Nanobody substitutions at a charged site on arsenate reductase

A lysine on one helix of the target, arsenate reductase, was the most distinctive residue of this site. It offered the starting nanobody (VHH) both a positive charge to pair with and a long hydrocarbon stem to lie against. All structures and binding effects described here were computed, and none was measured.

Target sequence: MKQVTLYGLNKCSTCVKARDWLAARGVAHDFVDYRDHPVPAATLKQWAGKVGGWEKLVNRTSMTWRALSDERKAARSDAEWTALIAEYPALVRRPVTVTPDGEVTVGFSEKRYGERFA

Starting nanobody: EVQLVESGGGLVQPGGSLRLSCAASGFDFDDYDMSWVRQAPGKGLEWVADIMSSGVFKYYVDSVKGRFTISRDNAKKSLYLQMNSLRAEDTAVYYCARIREDAEPPFETDHRGQGTLVTVSS

Co-folded model of the target and the binder:
């Protein structure tokens, strides 16, 4: 039986809320802290494709992003994006929610999870 | 237009209780997680409590656990904070706030009311 996997940071409040919601509904899931267990570049590329682009996967309003130089913010290639994320994993929006059917979403709301896990 | 209007603040003695209310309009209240934040005189904003859109899941800063209860009534589009066993350090302006979807610090809320003052003093 395959499980839902969440990727994010253990102490992120949004990740905690998502995990609490899944647990309350009896949805078995794994959690991967992607600072501790870096996501392979191929997997990041797959996620970016599924969510509609690197700009949808990366939180460009975060303090981490805003602290980057203009040169670093000009990432355009898959290799540039994956290198940036390898250096700053916290740039990835969270949680990344991967269901056994291969669907990928970022972020959490009770409404979107309710529709997805109905 | 999003509007959040807090009420229920006032002067109370240490150990006392107050119940804050927030009337929400201009958005689909049932779809949003909500928060109480506060600002003590001369200090920055401090997160107090979150409640998720269903009202089932609630989260508190450690300093208020066991004393404060956040709640919501989605039919009335209202958010509440029951504050018991109040202490001098709870003195602050309390703000009702709407939580952004996919929020990341420091930009977790996108709208905040004008606030209601709570003063805890002998």

Numbering runs sequentially along each chain and follows no antibody scheme. The lysine, target Lys17, met Asp50, Met52 and Tyr59 of the binder's CDR2. That loop also reached target Glu110, while CDR1 lay by target Lys111 and CDR3 extended to target Arg66, Arg93 and Arg94. Each candidate carried substitutions in the binder and was compared with its parent, the best design up to that point.

1. Ser54→Phe was predicted to be severely damaging. In the parent, this CDR2 serine hydrogen-bonded to target Glu110 through both backbone and side chain. The candidate could not be placed reliably on the target, but a phenyl ring has no hydroxyl to offer a carboxylate, and its bulk may also have disturbed the backbone bond.

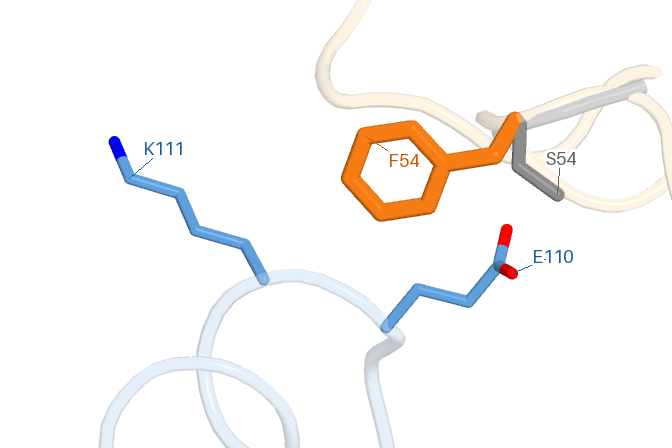
Ser54→Phe on the parent's pose near target Glu110 and Lys111, with the old side chain gray, the new one orange and target residues blue. In every panel, a dashed line is a polar contact in that particular model; some don't hold up in repeat predictions, and the text doesn't count them.

2. With Tyr59→Lys, predicted affinity fell steeply. The CDR2 tyrosine had rested against target Lys17 and Asp20 and hydrogen-bonded to the aspartate. No dependable complex emerged. Lysine might in principle have paired with that aspartate, but it removed the ring and probably brought a positive charge close to target Lys17.

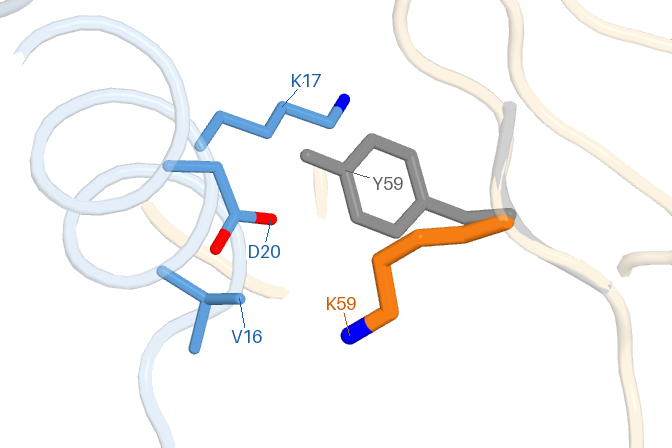
Tyr59→Lys on the parent's pose, beside target Val16, Lys17 and Asp20.

3. Ser54→Asp + Glu101→Asp + Asp102→Asn gave a much poorer predicted binder, with an uncertain pose. In CDR3, Glu101 had only grazed target Phe108, whereas Asp102 had formed salt bridges with target Arg93 and Arg112. An acid replacing Ser54 could have repelled target Glu110, although the three effects were not separable.

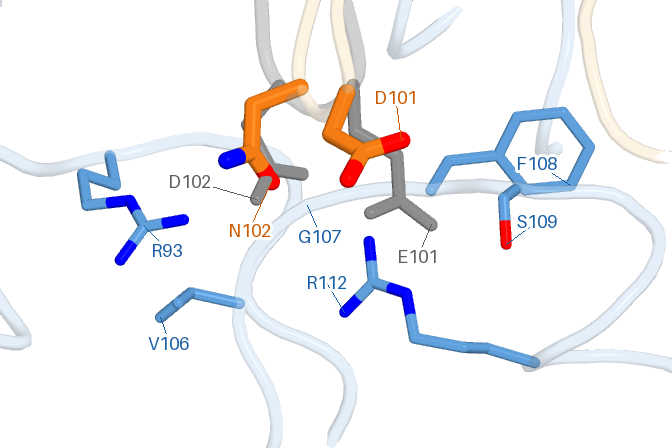
Asp102→Asn and Glu101→Asp on the parent's pose, with target Arg93, Phe108 and Arg112.

4. Ser53→Gly was predicted to diminish binding. Like its neighbor, Ser53 had engaged target Glu110 with backbone and side-chain hydrogen bonds. The candidate had no trustworthy pose, but glycine lacks the hydroxyl and may have left this turn of CDR2 more flexible.

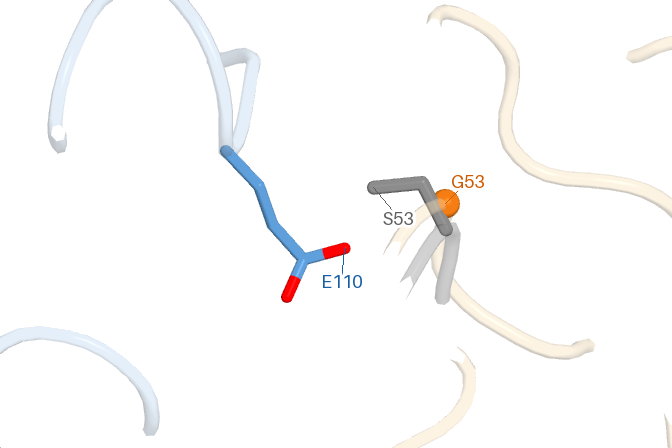
Ser53→Gly next to target Glu110.

5. For Met52→Asn + Asp102→Asn + Phe107→Trp, predicted affinity fell a long way, and the binding arrangement was unresolved. Met52 had lain against target Lys17, Phe108 and Glu110, Asp102 against target Arg93, and Phe107 against target Arg66. A short, polar asparagine seemed unlikely to fill the methionine's space, but either CDR3 substitution could have contributed.

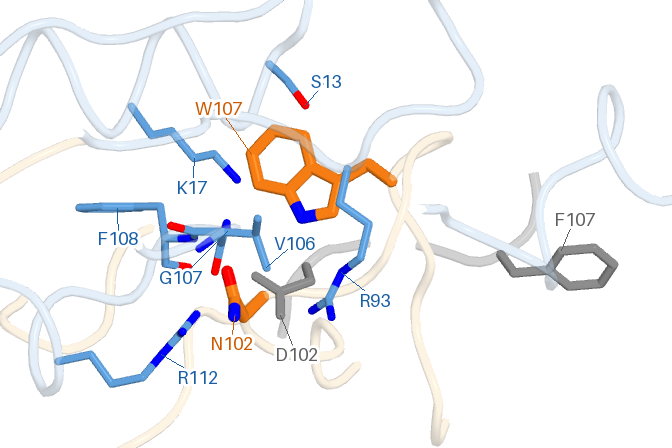
Asp102→Asn and Phe107→Trp on the parent's pose, with target Lys17, Arg93, Phe108 and Arg112.

6. Asp33→Tyr + Ser54→Asp + Phe107→Trp was predicted to be highly damaging. Asp33 in CDR1 had sat near the like charge of target Glu110. This set removed that acid but added another where Ser54 had bonded to the same glutamate, and it enlarged the ring beside target Arg66. Without a reliable model of the complex, the cause stayed open.

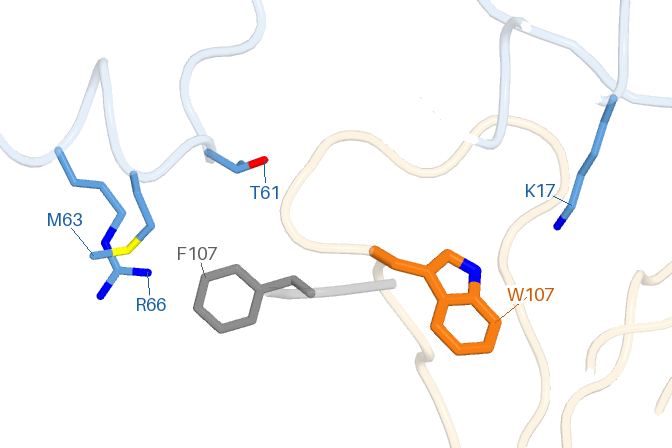
Phe107→Trp on the parent's pose, near target Thr61, Met63 and Arg66.

7. Ile99→Trp + Asp102→Asn + Glu108→Phe was predicted to boost binding, and this candidate became the parent. The pose shifted. Where Ile99 had just brushed target Lys17, tryptophan lay against target Thr14 and Lys17. Binder position 102 exchanged its salt bridges to target Arg93 and Arg112 for hydrogen bonds to target Thr14 and the backbone of target Arg94, against which it also packed. Binder position 108 went from skimming target Ser13 to having no lasting contact. Elsewhere, binder Glu101 gained a hydrogen bond to the backbone of target Phe108, while binder Glu104 lost its hydrogen bond to target Asn59 and its packing and salt bridge with target Arg94. This comparison could not assign the gain to any one substitution.

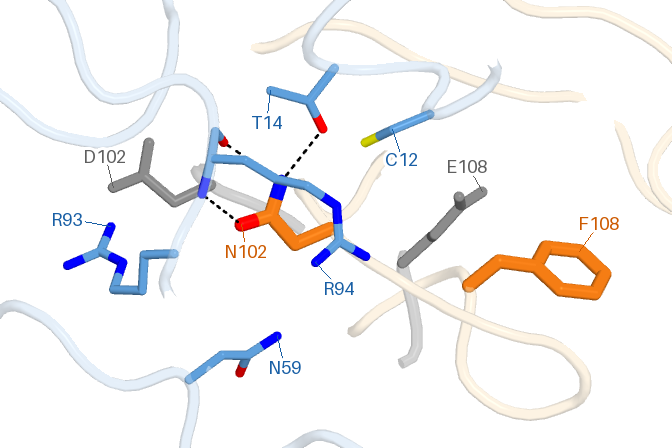
Asp102→Asn and Glu108→Phe, with the earlier binder laid onto the new pose near target Thr14, Asn59, Arg93 and Arg94.

8. Met52→His + Trp99→Tyr + Asn102→Gln made a far poorer predicted binder that could not be positioned with confidence. The set altered the methionine lying between target Lys17 and Phe108, the ring against target Thr14, and the amide bonded to target Thr14 and Arg94. Glutamine's extra methylene may have misaligned that amide, though this was only one possible cause.

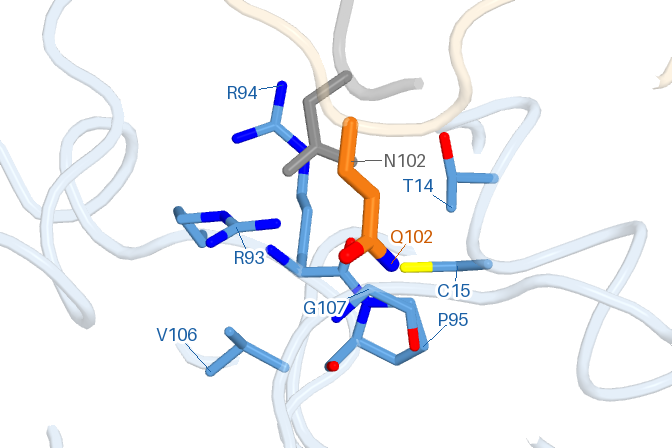
Asn102→Gln on the parent's pose, among target Thr14, Arg93 and Arg94.

9. Phe57→Tyr was predicted to diminish binding greatly. This CDR2 phenylalanine had nestled against target Asp20, Trp21 and Ala24 along a helix. No credible pose was obtained, so it was only an inference that the added hydroxyl was hard to accommodate where the bare ring had fitted.

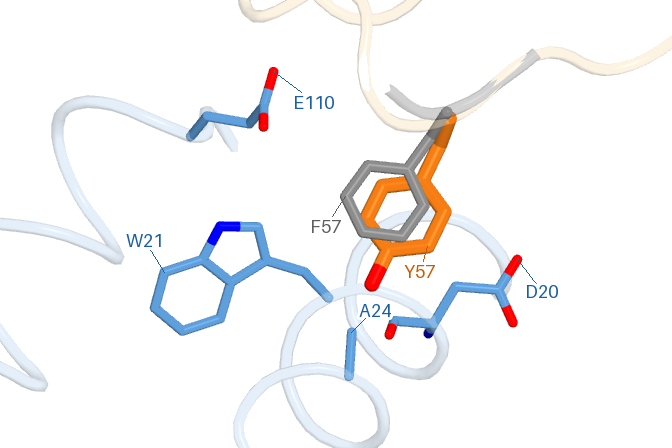
Phe57→Tyr on the parent's pose, beside target Asp20, Trp21 and Ala24.

10. After Phe57→Leu, predicted affinity fell sharply, and the pose was again in doubt. Leucine kept the position nonpolar, which suggested that hydrophobicity alone was insufficient. The patch formed by target Asp20, Trp21 and Ala24 probably suited the reach and flat face of a phenyl ring.

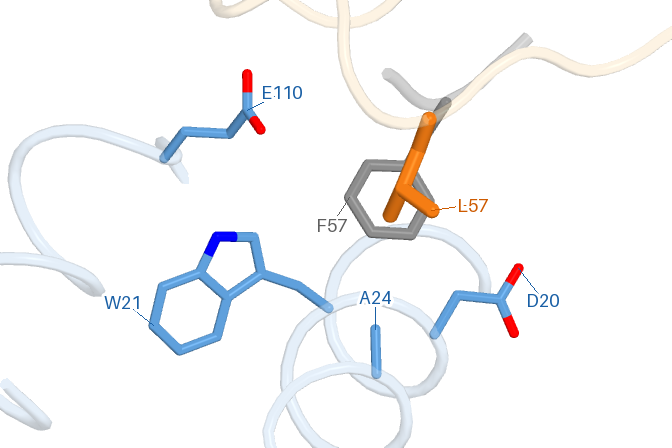
Phe57→Leu with target Asp20, Trp21, Ala24 and Glu110.

11. Trp99→Pro was predicted to be advantageous and was carried forward. Tryptophan had leaned on target Thr14 and Lys17, whereas proline hardly reached the lysine. Hydrogen bonds from binder Arg100 to target Thr61 and from binder Glu101 to the backbone of target Phe108 also disappeared. The contacts therefore did not explain the gain. Proline restricts the backbone and may have favored a useful CDR3 shape.

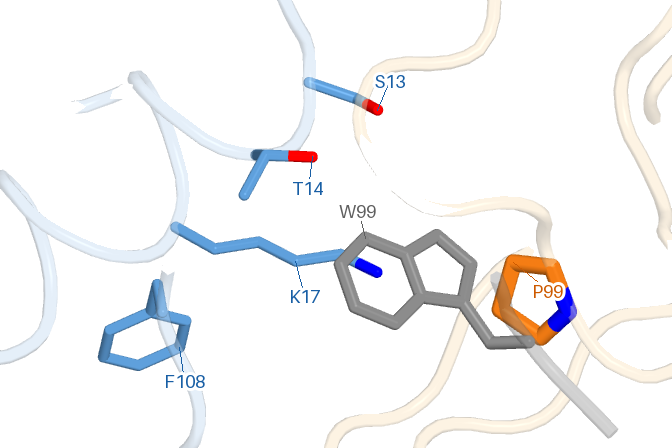
Trp99→Pro near target Ser13, Thr14, Lys17 and Phe108.

12. Tyr59→Met yielded a much poorer predicted binder with no settled pose. Methionine could offer nonpolar surface to target Lys17, but could not reproduce the tyrosine's hydrogen bond to target Asp20. Since both lysine and methionine fared badly here, loss of the ring and its hydroxyl was a likelier explanation than charge alone.

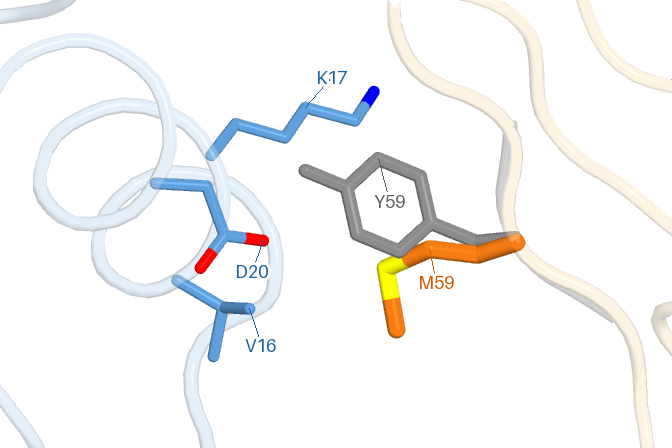
Tyr59→Met on the parent's pose, with target Val16, Lys17 and Asp20.

13. Ser54→Tyr + Phe57→Asp + Asn102→Asp was predicted to be very damaging, and its contacts could not be established. It removed the serine bonded to target Glu110, replaced the ring beside target Asp20 with a like charge, and changed the amide bonded to target Thr14 and Arg94. Any of these could have been costly.

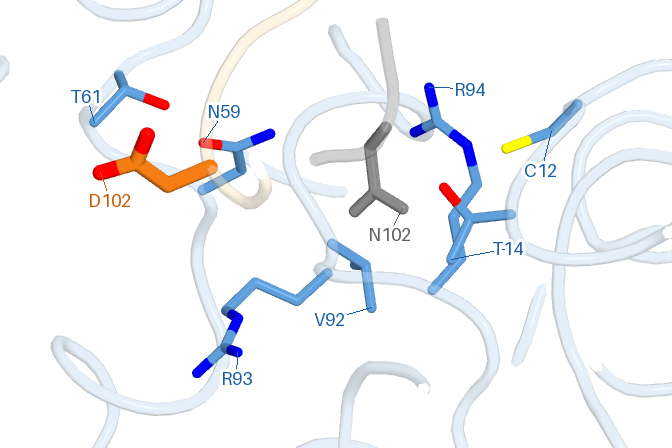
Asn102→Asp on the parent's pose, near target Thr14, Asn59, Arg93 and Arg94.

14. With Val56→Phe + Pro99→Ile + Pro105→Phe, predicted affinity fell heavily. Binder position 56 made no persistent contact before or after, and Ile99, like proline, only grazed target Lys17. Phe105 newly rested on target Ser13, and binder Ala103 gained a backbone hydrogen bond to target Thr14. However, binder Asn102 lost its bonds to that threonine, and binder Asp50 no longer packed against target Lys17. Removing both prolines may have reshaped CDR3, trading valuable contacts for lesser ones.

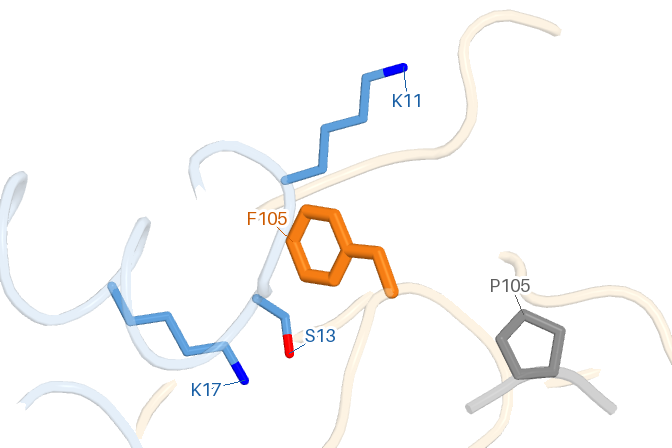
Pro105→Phe, with the earlier binder laid onto the new pose by target Lys11, Ser13 and Lys17.

15. Asn102→Asp alone was predicted to diminish binding. Asparagine's hydrogen bonds to target Thr14 and the backbone of target Arg94, along with its packing on that arginine, gave way to a hydrogen bond with target Asn59. An amide can donate as well as accept hydrogen bonds, and in this parent that appeared more useful than a negative charge, despite the nearby arginines.

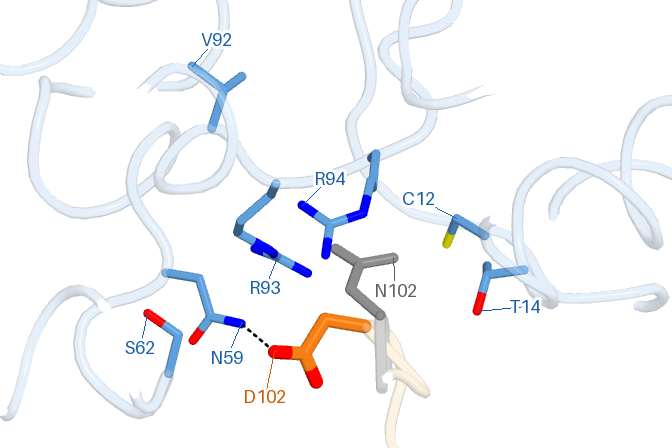
Asn102→Asp among target Cys12, Thr14, Asn59, Arg93 and Arg94.

16. Ser53→Ala + Phe57→Tyr + Asn102→Gln was a far poorer predicted binder. Ala53 kept only the backbone bond to target Glu110. Tyr57 still touched target Ala24 and hydrogen-bonded to target Arg25, but left target Asp20 and Trp21. Gln102 retained the bond to the backbone of target Arg94 and lay against target Asn59 and Arg93, yet lost target Thr14. Each conservative substitution thus gave up part of an interaction, and the costs may have accumulated.

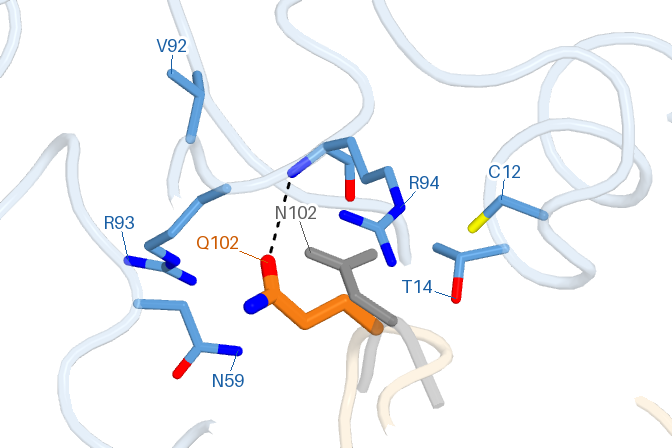
Asn102→Gln with target Thr14, Asn59, Arg93 and Arg94.

17. Asp33→Lys + Asp50→Tyr + Ser53→Gly was predicted to be strongly damaging, leaving no convincing pose. In this parent, both aspartates formed salt bridges with target Lys17. Whatever Lys33 might have gained near target Glu110, the set removed those acidic partners and probably introduced repulsion. It also included Ser53→Gly, already unfavorable alone, so the charge changes could not take all the blame.

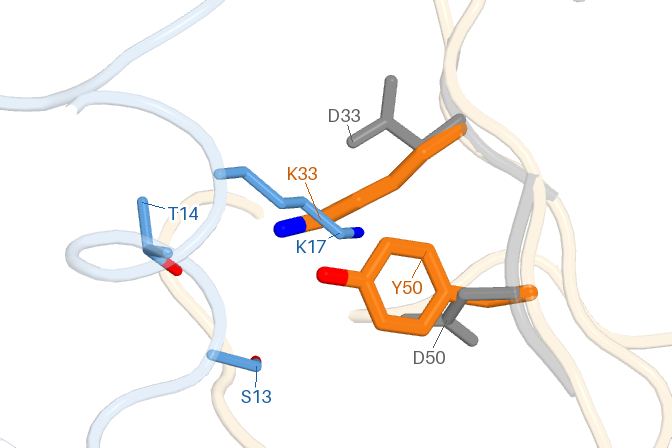
Asp50→Tyr and Asp33→Lys on the parent's pose, near target Ser13, Thr14 and Lys17.

18. When Phe57→Tyr was made in the Pro99 parent, predicted affinity fell. Here the contacts could be read: tyrosine stayed against target Trp21 and Ala24, but lost target Asp20 and gained no hydrogen bond. The drop was smaller than in candidate 9, and again suggested that the hydroxyl kept the ring from seating fully.

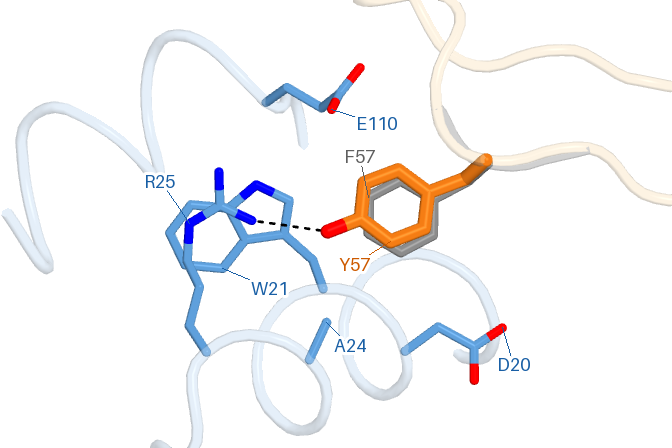
Phe57→Tyr beside target Asp20, Trp21, Ala24 and Arg25.

19. Asp31→Glu was predicted to be tolerated, with essentially no change, and the parent was retained. Either acid at this CDR1 position formed a salt bridge with target Lys111, whose flexible side chain presumably absorbed the difference in length.

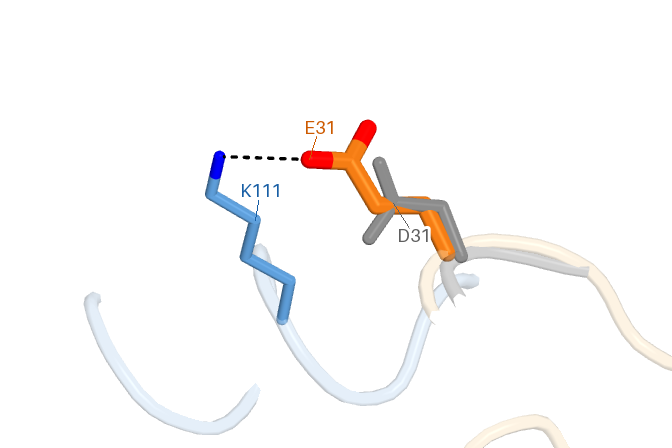
Asp31→Glu next to target Lys111.

The best design overall was candidate 11, which differed from the start by Ile99→Pro + Asp102→Asn + Glu108→Phe. It was a far better predicted binder than the start, and its interface was modelled with moderate confidence.

Final nanobody: EVQLVESGGGLVQPGGSLRLSCAASGFDFDDYDMSWVRQAPGKGLEWVADIMSSGVFKYYVDSVKGRFTISRDNAKKSLYLQMNSLRAEDTAVYYCARPRENAEPPFFTDHRGQGTLVTVSS

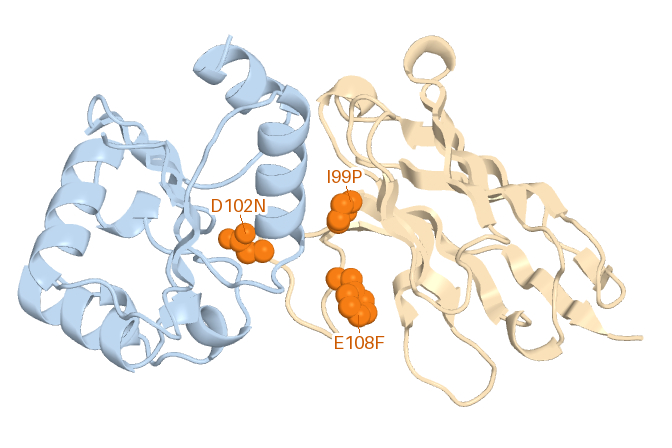
The whole final complex, with the target pale blue, the binder pale orange and the side chains that differ from the start as orange spheres.

Against this target, the predictions favored a closely fitted CDR2. That meant serines at 53 and 54 to hydrogen-bond with target Glu110, an unsubstituted phenyl ring at 57 against target Asp20, Trp21 and Ala24, and tyrosine at 59 for target Lys17 and Asp20. Binder Asp33, Asp50 and Met52 surrounded the same lysine with negative charge and nonpolar surface, although they were changed only in combinations. Either acid served at binder position 31.

In CDR3, the predictions favored proline over tryptophan at 99, and asparagine at 102 to link target Thr14 with the backbone of target Arg94. In the final model, binder Glu101 and Glu104 paired with target Arg93 and Arg94 respectively, and binder Phe107 rested on target Met63, though none was tested alone. The changes to avoid, as computed, were removing the serine hydroxyls, altering the rings at 57 and 59, and putting an acid at 102 simply because the target had arginines nearby.